The binder covers a patch of loops and neighbouring strands on the F5/8 type C domain of Bombyx mori hemocytin, where aromatic side chains lie among lysines and beside a serine-rich loop. It is an antibody Fv, numbered sequentially along each chain. All structures and binding changes here are computed, not measured in a lab.

Target: CTEPLGLIGELPLENIQVSSNSEEKDYLSINGNRGWKPLYNTPGWVMFDFTGPRNITGILTKGGNDGWVTSYKVLYTSDFETFNPVIDKDGKEKIFPANFDGIVSVTNEFHPPIRARYLKVLPQKWNKNIELRIEPIGC

Starting binder: VH: QVQLVQSGAEVKKPGASVKVSCKAFGYTFTDSVIHWVRQAPGQGLEWVGWITPKSGGTRYAQKFQGRVTMTRDTSISTAYMELSRLRSDDTAVYYCARFRYDSGIFFGSWGQGTMVTVSS VL: DIQMTQSPSSVSASVGDRVTIACQASQYIEKYVNWYQQRPGKAPQLLIYKASTLESGVPSRFSGSGSGTDFTLTINSLQPEDFATYYCQQGYQELLTFGGGTKLEIK

Computed backbone of the complex, before any changes:
């Protein structure tokens, strides 16, 4: 259960929403040479609509030339009314360590996997600016 | 300090176009997104769209898509909003507003408003 | 689009009263709601951003609270200058939207 679910997995661009600068959503692709950058770093987020529930096992991220995300949190939902945070072992909202440069990918895994239709990723800290390439992983 | 000064009132007939200007003072014009918001008489606020003065990039509310064009001239720190094929329900005060950096998407500074009246 | 539902549409109150205005977002917006005051014939002015942070120069009788989808603006001990229309606005998504407004009138 490690298939690409995002742009590499051929999710249509219309199924991806971003906080701002939606004209550049295609730069979210892991295979590109730069990342998506919101107009403002606060708020910054990306949401994937998989059109039906998926088993989501992880997230792959990269940065870009003008910055990178160093930590993010994750929300998920199937009803688009109640967004649930991914929780750490202490029962608190989990903050995932992310990229440390603009080049090398970082993978974070969910234990246990998430089953949801919608996955929202919200950068919490970054170096210079939010610049993000991202691929959810699952089946 | 920060000030947005808009062009004067306009009276137009249905089917015409109007172009409203918004000149910025007291900050670096290319550092902030300019939003346009309108208010029909006795009604609430309605977002029209934004322009990024640095790149000229724009985003419009769906209701105005195809009728609104936002531009800017960075040499004179001025943003413009042009609305075409005017209808009587376009009668409103049109405001420009500046987004404040690092505080989210909101309007810290507003122009004084430009009344646009569309009547036959 | 994120719709903002504001209530009540109008309220009558007296100087010295406490007034609470509600705003509900159609989806989760964290704390990215802003509140504006608009006096008759004037442009709106920012009161509160990020749900609870007062803009510089705003009197402490104004306060904001809420997160997620439900937000409130509270005015303690109304003054004559507070009779105006109040709007909430989401700043979470770039396609910005406003609440319908609440007109605060003198009783």
């Amino acid at each position: 259960c490690t298939e690409p679910l995002g742009l590499i997995g051929e999710l249509p661009l219309e199924n991806i929403q971003v906080s701002s600068n939606s004209e550049e959503k295609d730069y979210l692709s892991i295979n590109g040479n730069r990342g998506w950058k919101p107009l403002y770093n606060t708020p910054g987020w990306v949401m994937f609509d998989f059109t039906g529930p998926r088993n989501i096992t992880g997230i792959l991220t990269k940065g870009g030339n003008d910055g990178w995300v160093t930590s993010y949190k994750v929300l998920y939902t199937s009803d688009f009314e109640t967004f649930n945070p991914v929780i750490d072992k202490d029962g608190k909202e989990k903050i995932f360590p992310a990229n440390f440069d603009g080049i090398v990918s970082v993978t974070n895994e969910f234990h246990p996997p998430i089953r949801a239709r919608y996955l929202k990723v919200l950068p919490q800290k970054w170096n210079k600016n939010i610049e993000l390439r991202i691929e959810p992983i699952g089946c | 300090q920060v000030q947005l000064v808009q062009s004067g009132a306009e009276v137009k007939k249905p089917g015409a176009s109007v172009k409203v200007s918004c000149k910025a003072f007291g900050y670096t014009f290319t550092d902030s997104v300019i939003h346009w918001v309108r208010q029909a008489p006795g009604q609430g606020l309605e977002w029209v769209g934004w322009i990024t003065p640095k790149s000229g990039g724009t985003r419009y509310a769906q209701k105005f898509q195809g009728r609104v064009t936002m531009t800017r001239d960075t040499s004179i720190s001025t943003a413009y909003m042009e609305l075409s094929r005017l209808r009587s329900d376009d009668t409103a005060v049109y405001y420009c507003a500046r987004f404040r950096y690092d505080s989210g998407i909101f309007f810290g500074s507003w122009g004084q408003g430009t009344m646009v009246t569309v009547s036959s | 689009d994120i719709q903002m539902t504001q209530s009540p549409s109008s309220v009558s109150a007296s100087v010295g009263d406490r007034v609470t205005i509600a705003c509900q977002a159609s989806q989760y917006i964290e704390k990215y709601v802003n509140w504006y005051q608009q006096r008759p014939g004037k442009a709106p002015q920012l009161l509160i951003y990020k749900a609870s942070t007062l803009e510089s120069g705003v009197p402490s009788r104004f306060s904001g609270s809420g997160s997620g989808t439900d937000f409130t603006l509270t005015i303690n001990s109304l003054q004559p200058e507070d009779f105006a229309t109040y709007y909430c606005q989401q700043g979470y998504q770039e396609l910005l939207t406003f609440g319908g407004g609440t007109k605060l009138e003198i009783k």

Initially, the heavy chain covers target L39 and Y40 and reaches S22. The light chain spans the target's S19 to S22 loop, P43 and W45, and the surface around K73 and F83. Each design is compared with the baseline, meaning the best sequence so far.

## Design 1

Under heavy-chain S32I with light-chain Q27W+Y32M, predicted affinity falls sharply. In the baseline, light-chain Q27 rests on target F80 and light-chain Y32 on target T42 and P43, while heavy-chain S32 has no consistent contact. The mutant cannot be placed reliably, so no single mutation can be blamed.

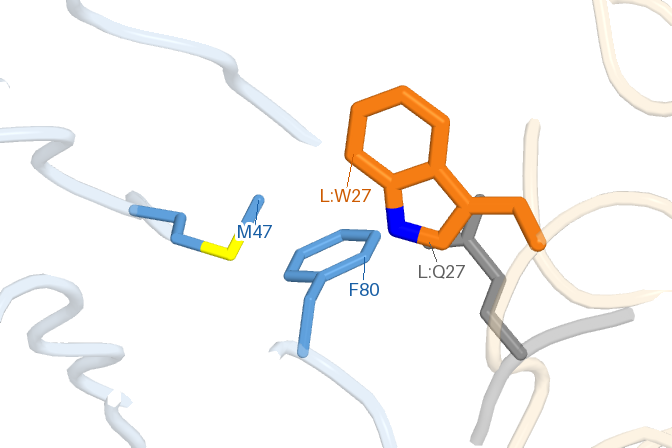
Light-chain Q27W near target M47 and F80, with the old side chain gray, the new one orange and target residues blue. Dashes in these pictures mark polar contacts in a single prediction; the discussion ignores those that don't recur across predictions.

## Design 2

With light-chain G91M+E94G in place, the binder is expected to bind far worse. Light-chain G91 only grazes target P43, but E94 hydrogen-bonds to target S19, N21 and S22. No dependable pose emerges. Glycine may loosen that network, or methionine may not fit.

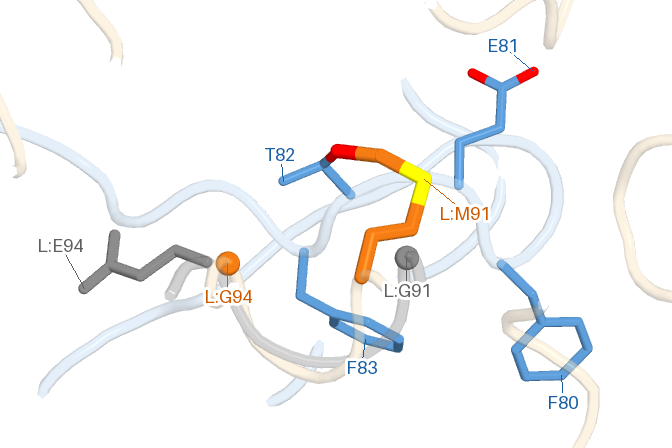
Light-chain G91M+E94G, shown with target F80, E81, T82 and F83.

## Design 3

Incorporating heavy-chain V33Y+R59N and light-chain Q27F greatly reduces modelled affinity. The original residues contact target Y40, S22 and F80, respectively. Separate parts of the interface change together, and the resulting pose is too uncertain to show which matters.

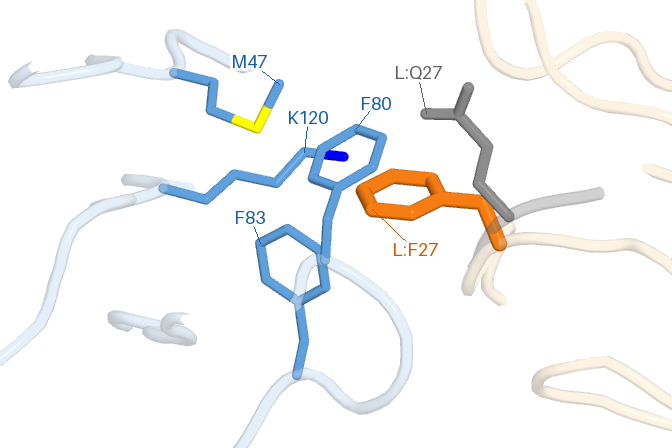
Light-chain Q27F with target M47, F80, F83 and K120.

## Design 4

For light-chain E30W, the computed result is a large loss against the baseline. The glutamate forms a salt bridge with target K73 and lies against L122. Tryptophan removes the charge and adds bulk, and either could explain why no convincing complex is predicted.

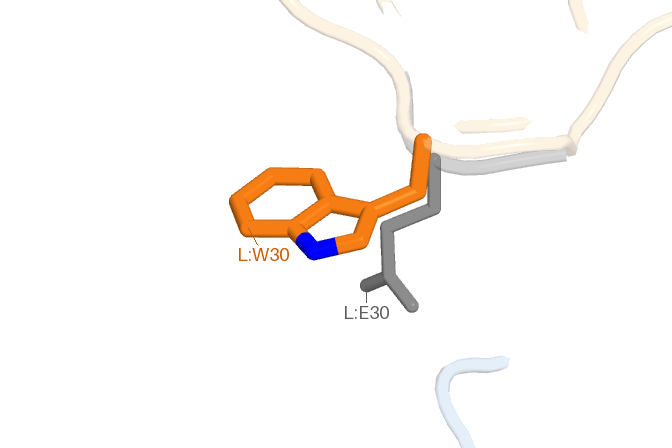
Light-chain E30W, with no target residue near enough to draw.

## Design 5

Under heavy-chain Y101L, predicted affinity rises, and the mutation joins the baseline. Neither residue at this CDR-H3 position holds a steady target contact in this comparison, so the contacts do not explain the gain.

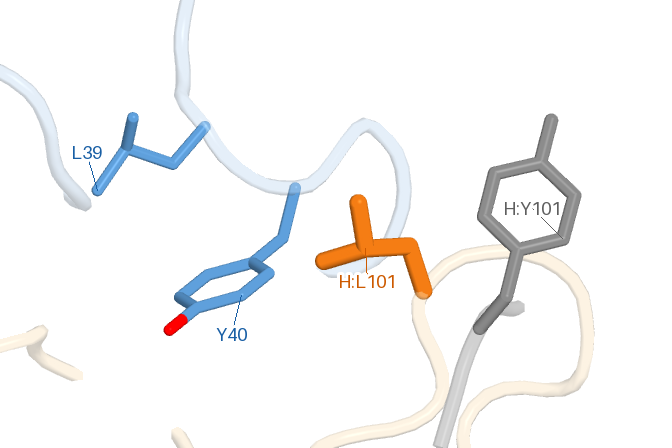
Heavy-chain Y101L with target L39 and Y40.

## Design 6

With heavy-chain F99I and light-chain G91V, the binder is expected to bind worse. Isoleucine still meets target Y40, and valine, like glycine, only brushes target P43. Light-chain Y92 and E94 gain packing against target K120 and S19, respectively, while light-chain Y32 loses target T42. That suggests a small shift in fit, attributable to neither mutation alone.

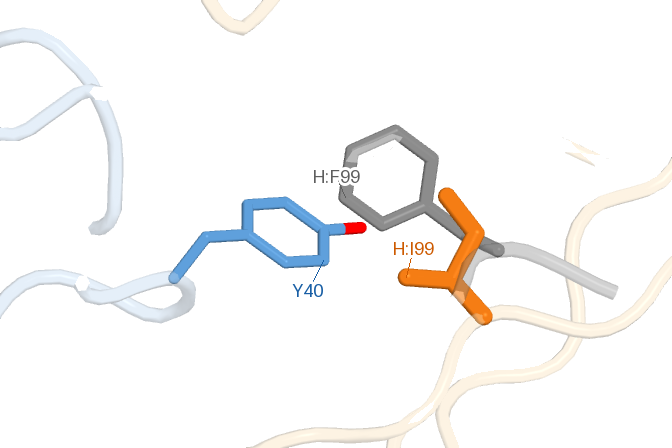
Heavy-chain F99I beside target Y40.

## Design 7

Incorporating heavy-chain S103T and light-chain Q93T cuts modelled affinity severely and leaves the pose unresolved. Heavy-chain S103 has no regular partner, whereas light-chain Q93 lies against target W45. A short, branched threonine may cover that indole poorly, though the paired mutation prevents a firm conclusion.

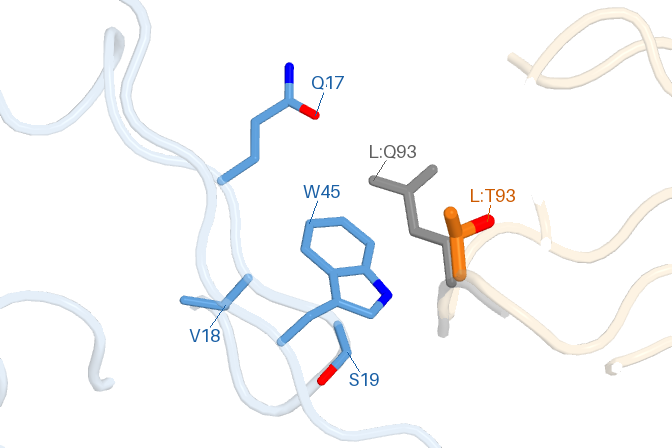
Light-chain Q93T with target Q17, V18, S19 and W45.

## Design 8

For heavy-chain H35Y, computed binding falls below the baseline. This CDR-H1 histidine hydrogen-bonds to target Y40, whereas tyrosine hardly engages it. Heavy-chain R59 also trades its bond to target S22 for contacts with N21 and E23. The larger ring plausibly changes how the heavy chain sits.

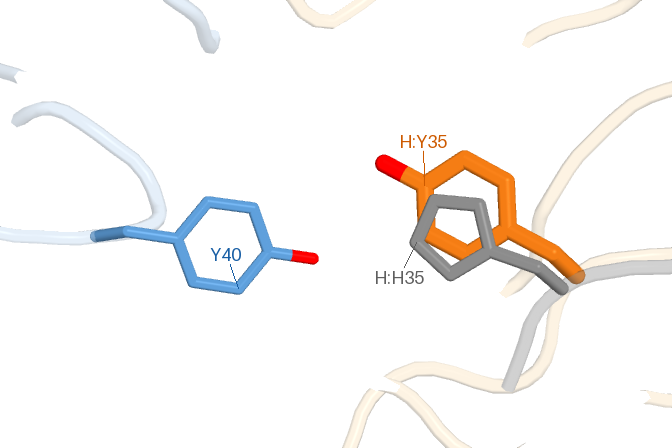
Heavy-chain H35Y beside target Y40.

## Design 9

Under heavy-chain S55K+F99I with light-chain Q93Y, predicted affinity moves upward, and all three carry forward. Light-chain Y93 keeps target W45 and extends to Q17 and S19, as a broad aromatic ring can. Heavy-chain I99 retains target Y40, and position 55 has no stable contact before or after. The tyrosine is a tempting explanation, but its effect is not isolated.

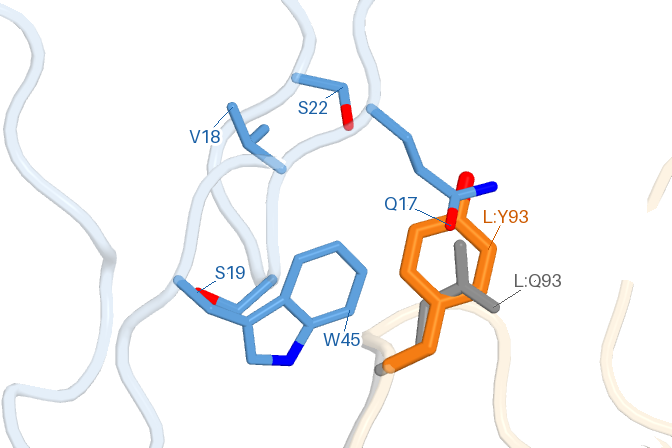
Light-chain Q93Y with target Q17, S19, S22 and W45.

## Design 10

With heavy-chain R59N and light-chain Y32S+E94L, the binder is expected to bind much worse, and no reliable pose appears. The mutations shorten a hydrogen-bond partner of target S22, remove the ring covering target P43, and put a nonpolar side chain against the serine-rich loop. Any of these could contribute.

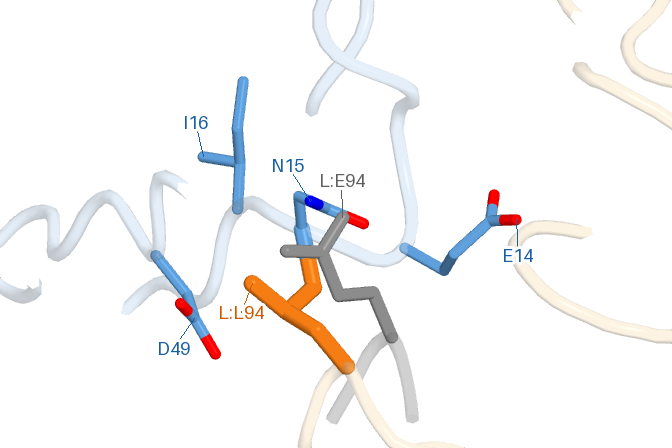
Light-chain E94L, shown with target E14, N15, I16 and D49.

## Design 11

Incorporating heavy-chain I99L leaves modelled affinity about the same, so I99 stays. Both isomers pack against target Y40. Hydrogen bonds from heavy-chain H35 to target Y40 and heavy-chain G104 to target T42 disappear, suggesting that neither is essential and that the H35Y penalty involves more than a lost bond.

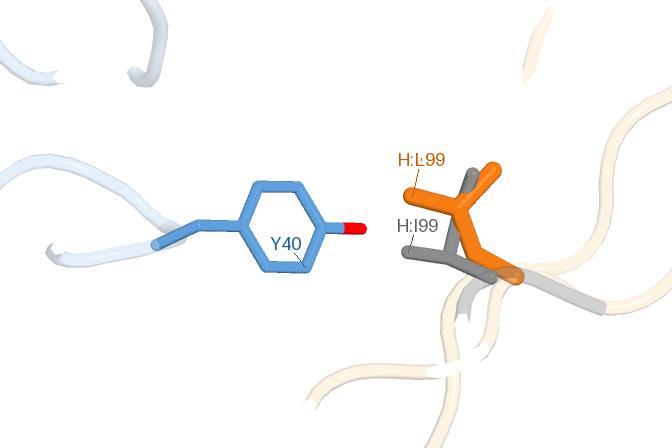
Heavy-chain I99L beside target Y40.

## Design 12

For light-chain Y92F, the computed result is a large loss. Phenylalanine keeps the backbone hydrogen bond and packing with target W45, but loses the bond to K120 and exchanges P43 for L122. Elsewhere, light-chain Y93 gains a bond to target Q17, while contacts with target T42 and the heavy-chain H35 bond to Y40 vanish. Since only a hydroxyl is removed, its bond to the lysine probably helps position this CDR-L3 ring.

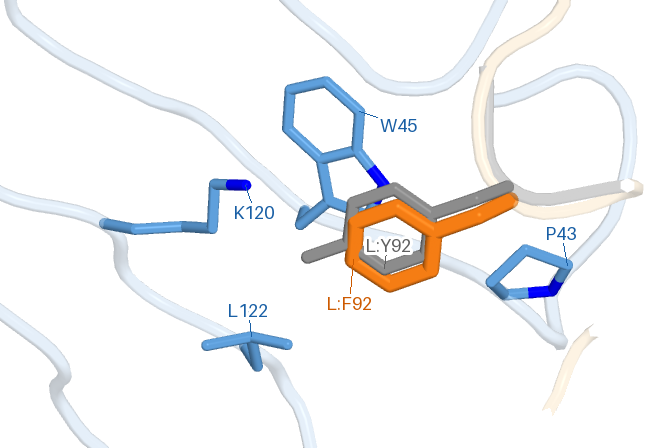
Light-chain Y92F with target P43, W45, K120 and L122.

## Design 13

Under light-chain E94Q, predicted affinity hardly moves, and E94 stays. Glutamine preserves hydrogen bonds to target S19, N21 and S22, while heavy-chain R59 switches from target S22 to a salt bridge with E23. Length and hydrogen bonding seem to matter more here than negative charge.

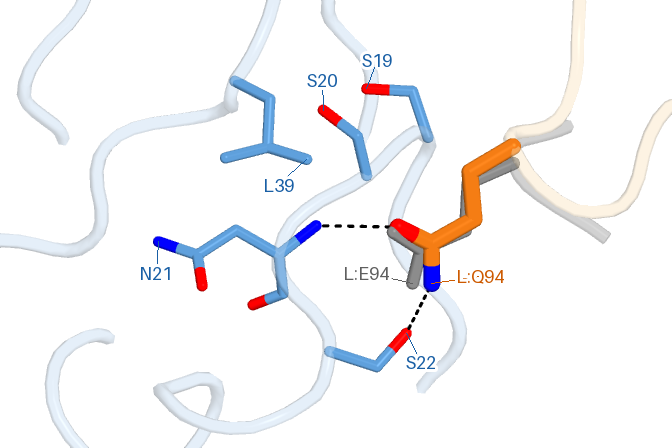
Light-chain E94Q with target S19 to S22 and L39.

## Design 14

With heavy-chain G57N and light-chain G91V, the binder is expected to bind worse. Heavy-chain position 57 still lacks a steady partner, and the valine only skims target P43. Light-chain Y93 loses target S19 and heavy-chain G104 loses T42, although heavy-chain V33 gains target L39 and R59 forms a salt bridge with target E23. These mixed changes offer no clear cause.

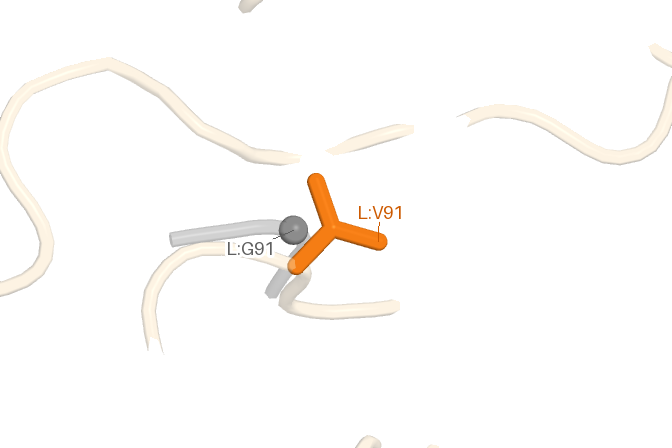
Light-chain G91V, with no target residue within drawing range.

## Design 15

Incorporating light-chain Y28Q does not appreciably alter modelled affinity, so Y28 remains. Tyrosine lies against target L75 and F83, whereas glutamine merely grazes K120. That hydrophobic contact looks useful but apparently contributes little.

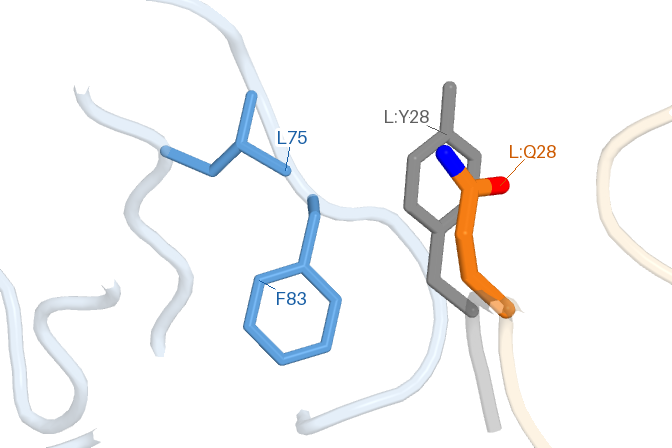
Light-chain Y28Q with target L75 and F83.

## Design 16

For heavy-chain R100D with light-chain G91V, computed binding shows a slight gain, and both enter the baseline. Heavy-chain position 100 has no lasting contact either way, and light-chain position 91 stays at the fringe of target P43. Heavy-chain F106 replaces I105 against target Y40, while heavy-chain G104 loses target T42 and light-chain Y93 loses S19. The charge reversal may rearrange CDR-H3, but neither mutation is tested alone.

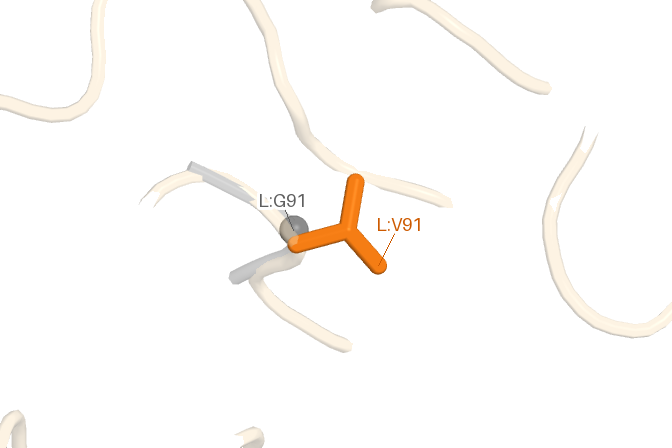
Light-chain G91V, with no target residue close enough to show.

## Design 17

Under light-chain K50F+E94S, predicted affinity drops steeply, and the baseline stands. Light-chain K50 has only a glancing contact with target T42, while E94 bonds along the serine-rich loop. Serine may be too short to do the same, but there is no trustworthy pose, and K50F may also contribute.

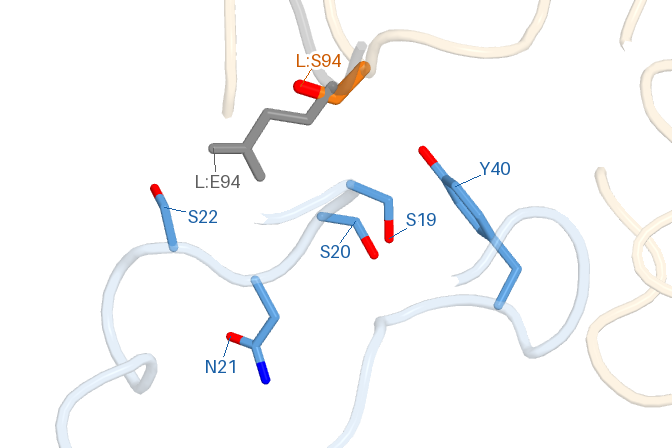
Light-chain E94S with target S19 to S22 and Y40.

## What the predictions favor

Design 16 is the best overall, carrying heavy-chain S55K+F99I+R100D+Y101L and light-chain G91V+Q93Y. It is predicted to bind far better than the start, with moderate confidence in the modelled interface.

Final binder: VH: QVQLVQSGAEVKKPGASVKVSCKAFGYTFTDSVIHWVRQAPGQGLEWVGWITPKKGGTRYAQKFQGRVTMTRDTSISTAYMELSRLRSDDTAVYYCARIDLDSGIFFGSWGQGTMVTVSS VL: DIQMTQSPSSVSASVGDRVTIACQASQYIEKYVNWYQQRPGKAPQLLIYKASTLESGVPSRFSGSGSGTDFTLTINSLQPEDFATYYCQQVYYELLTFGGGTKLEIK

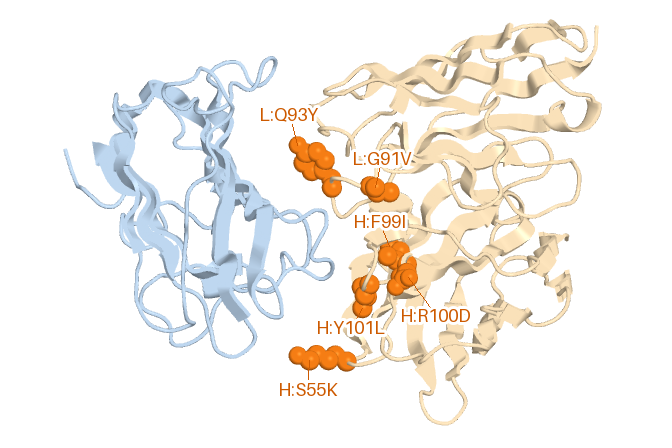
The whole final complex, with the target pale blue, the binder pale orange and side chains that differ from the start as orange spheres.

The clearest preferences are on the light chain. The predictions favor tyrosine at 92, with its ring on target W45 and its hydroxyl available to K120, and glutamate over tryptophan at 30, opposite target K73. Light-chain position 94 suits a long polar side chain, glutamate or glutamine, along the target's S19 to S22 loop. Tyrosine at light-chain 93 covers target Q17 and W45, though its support comes from a combined change. Light-chain 28 tolerates glutamine, and valine at 91 appears in both gains and losses.

On the heavy chain, the predictions favor a hydrophobic surround for target Y40, supplied in the final model by V33, I99, L101 and F106, with H35 adding a hydrogen bond. Leucine serves about equally at 99. Heavy-chain W50 and T52 cover target L39 but are never varied. Heavy-chain K55 ends up near the like charge of target K37, so its presence is no evidence of benefit.

The predictions argue directly against light-chain Y92F, light-chain E30W and heavy-chain H35Y. Small or nonpolar residues at light-chain 94, and replacements of light-chain Q27, light-chain Y32 or heavy-chain R59, also deserve caution, although those losses all come from designs with several mutations.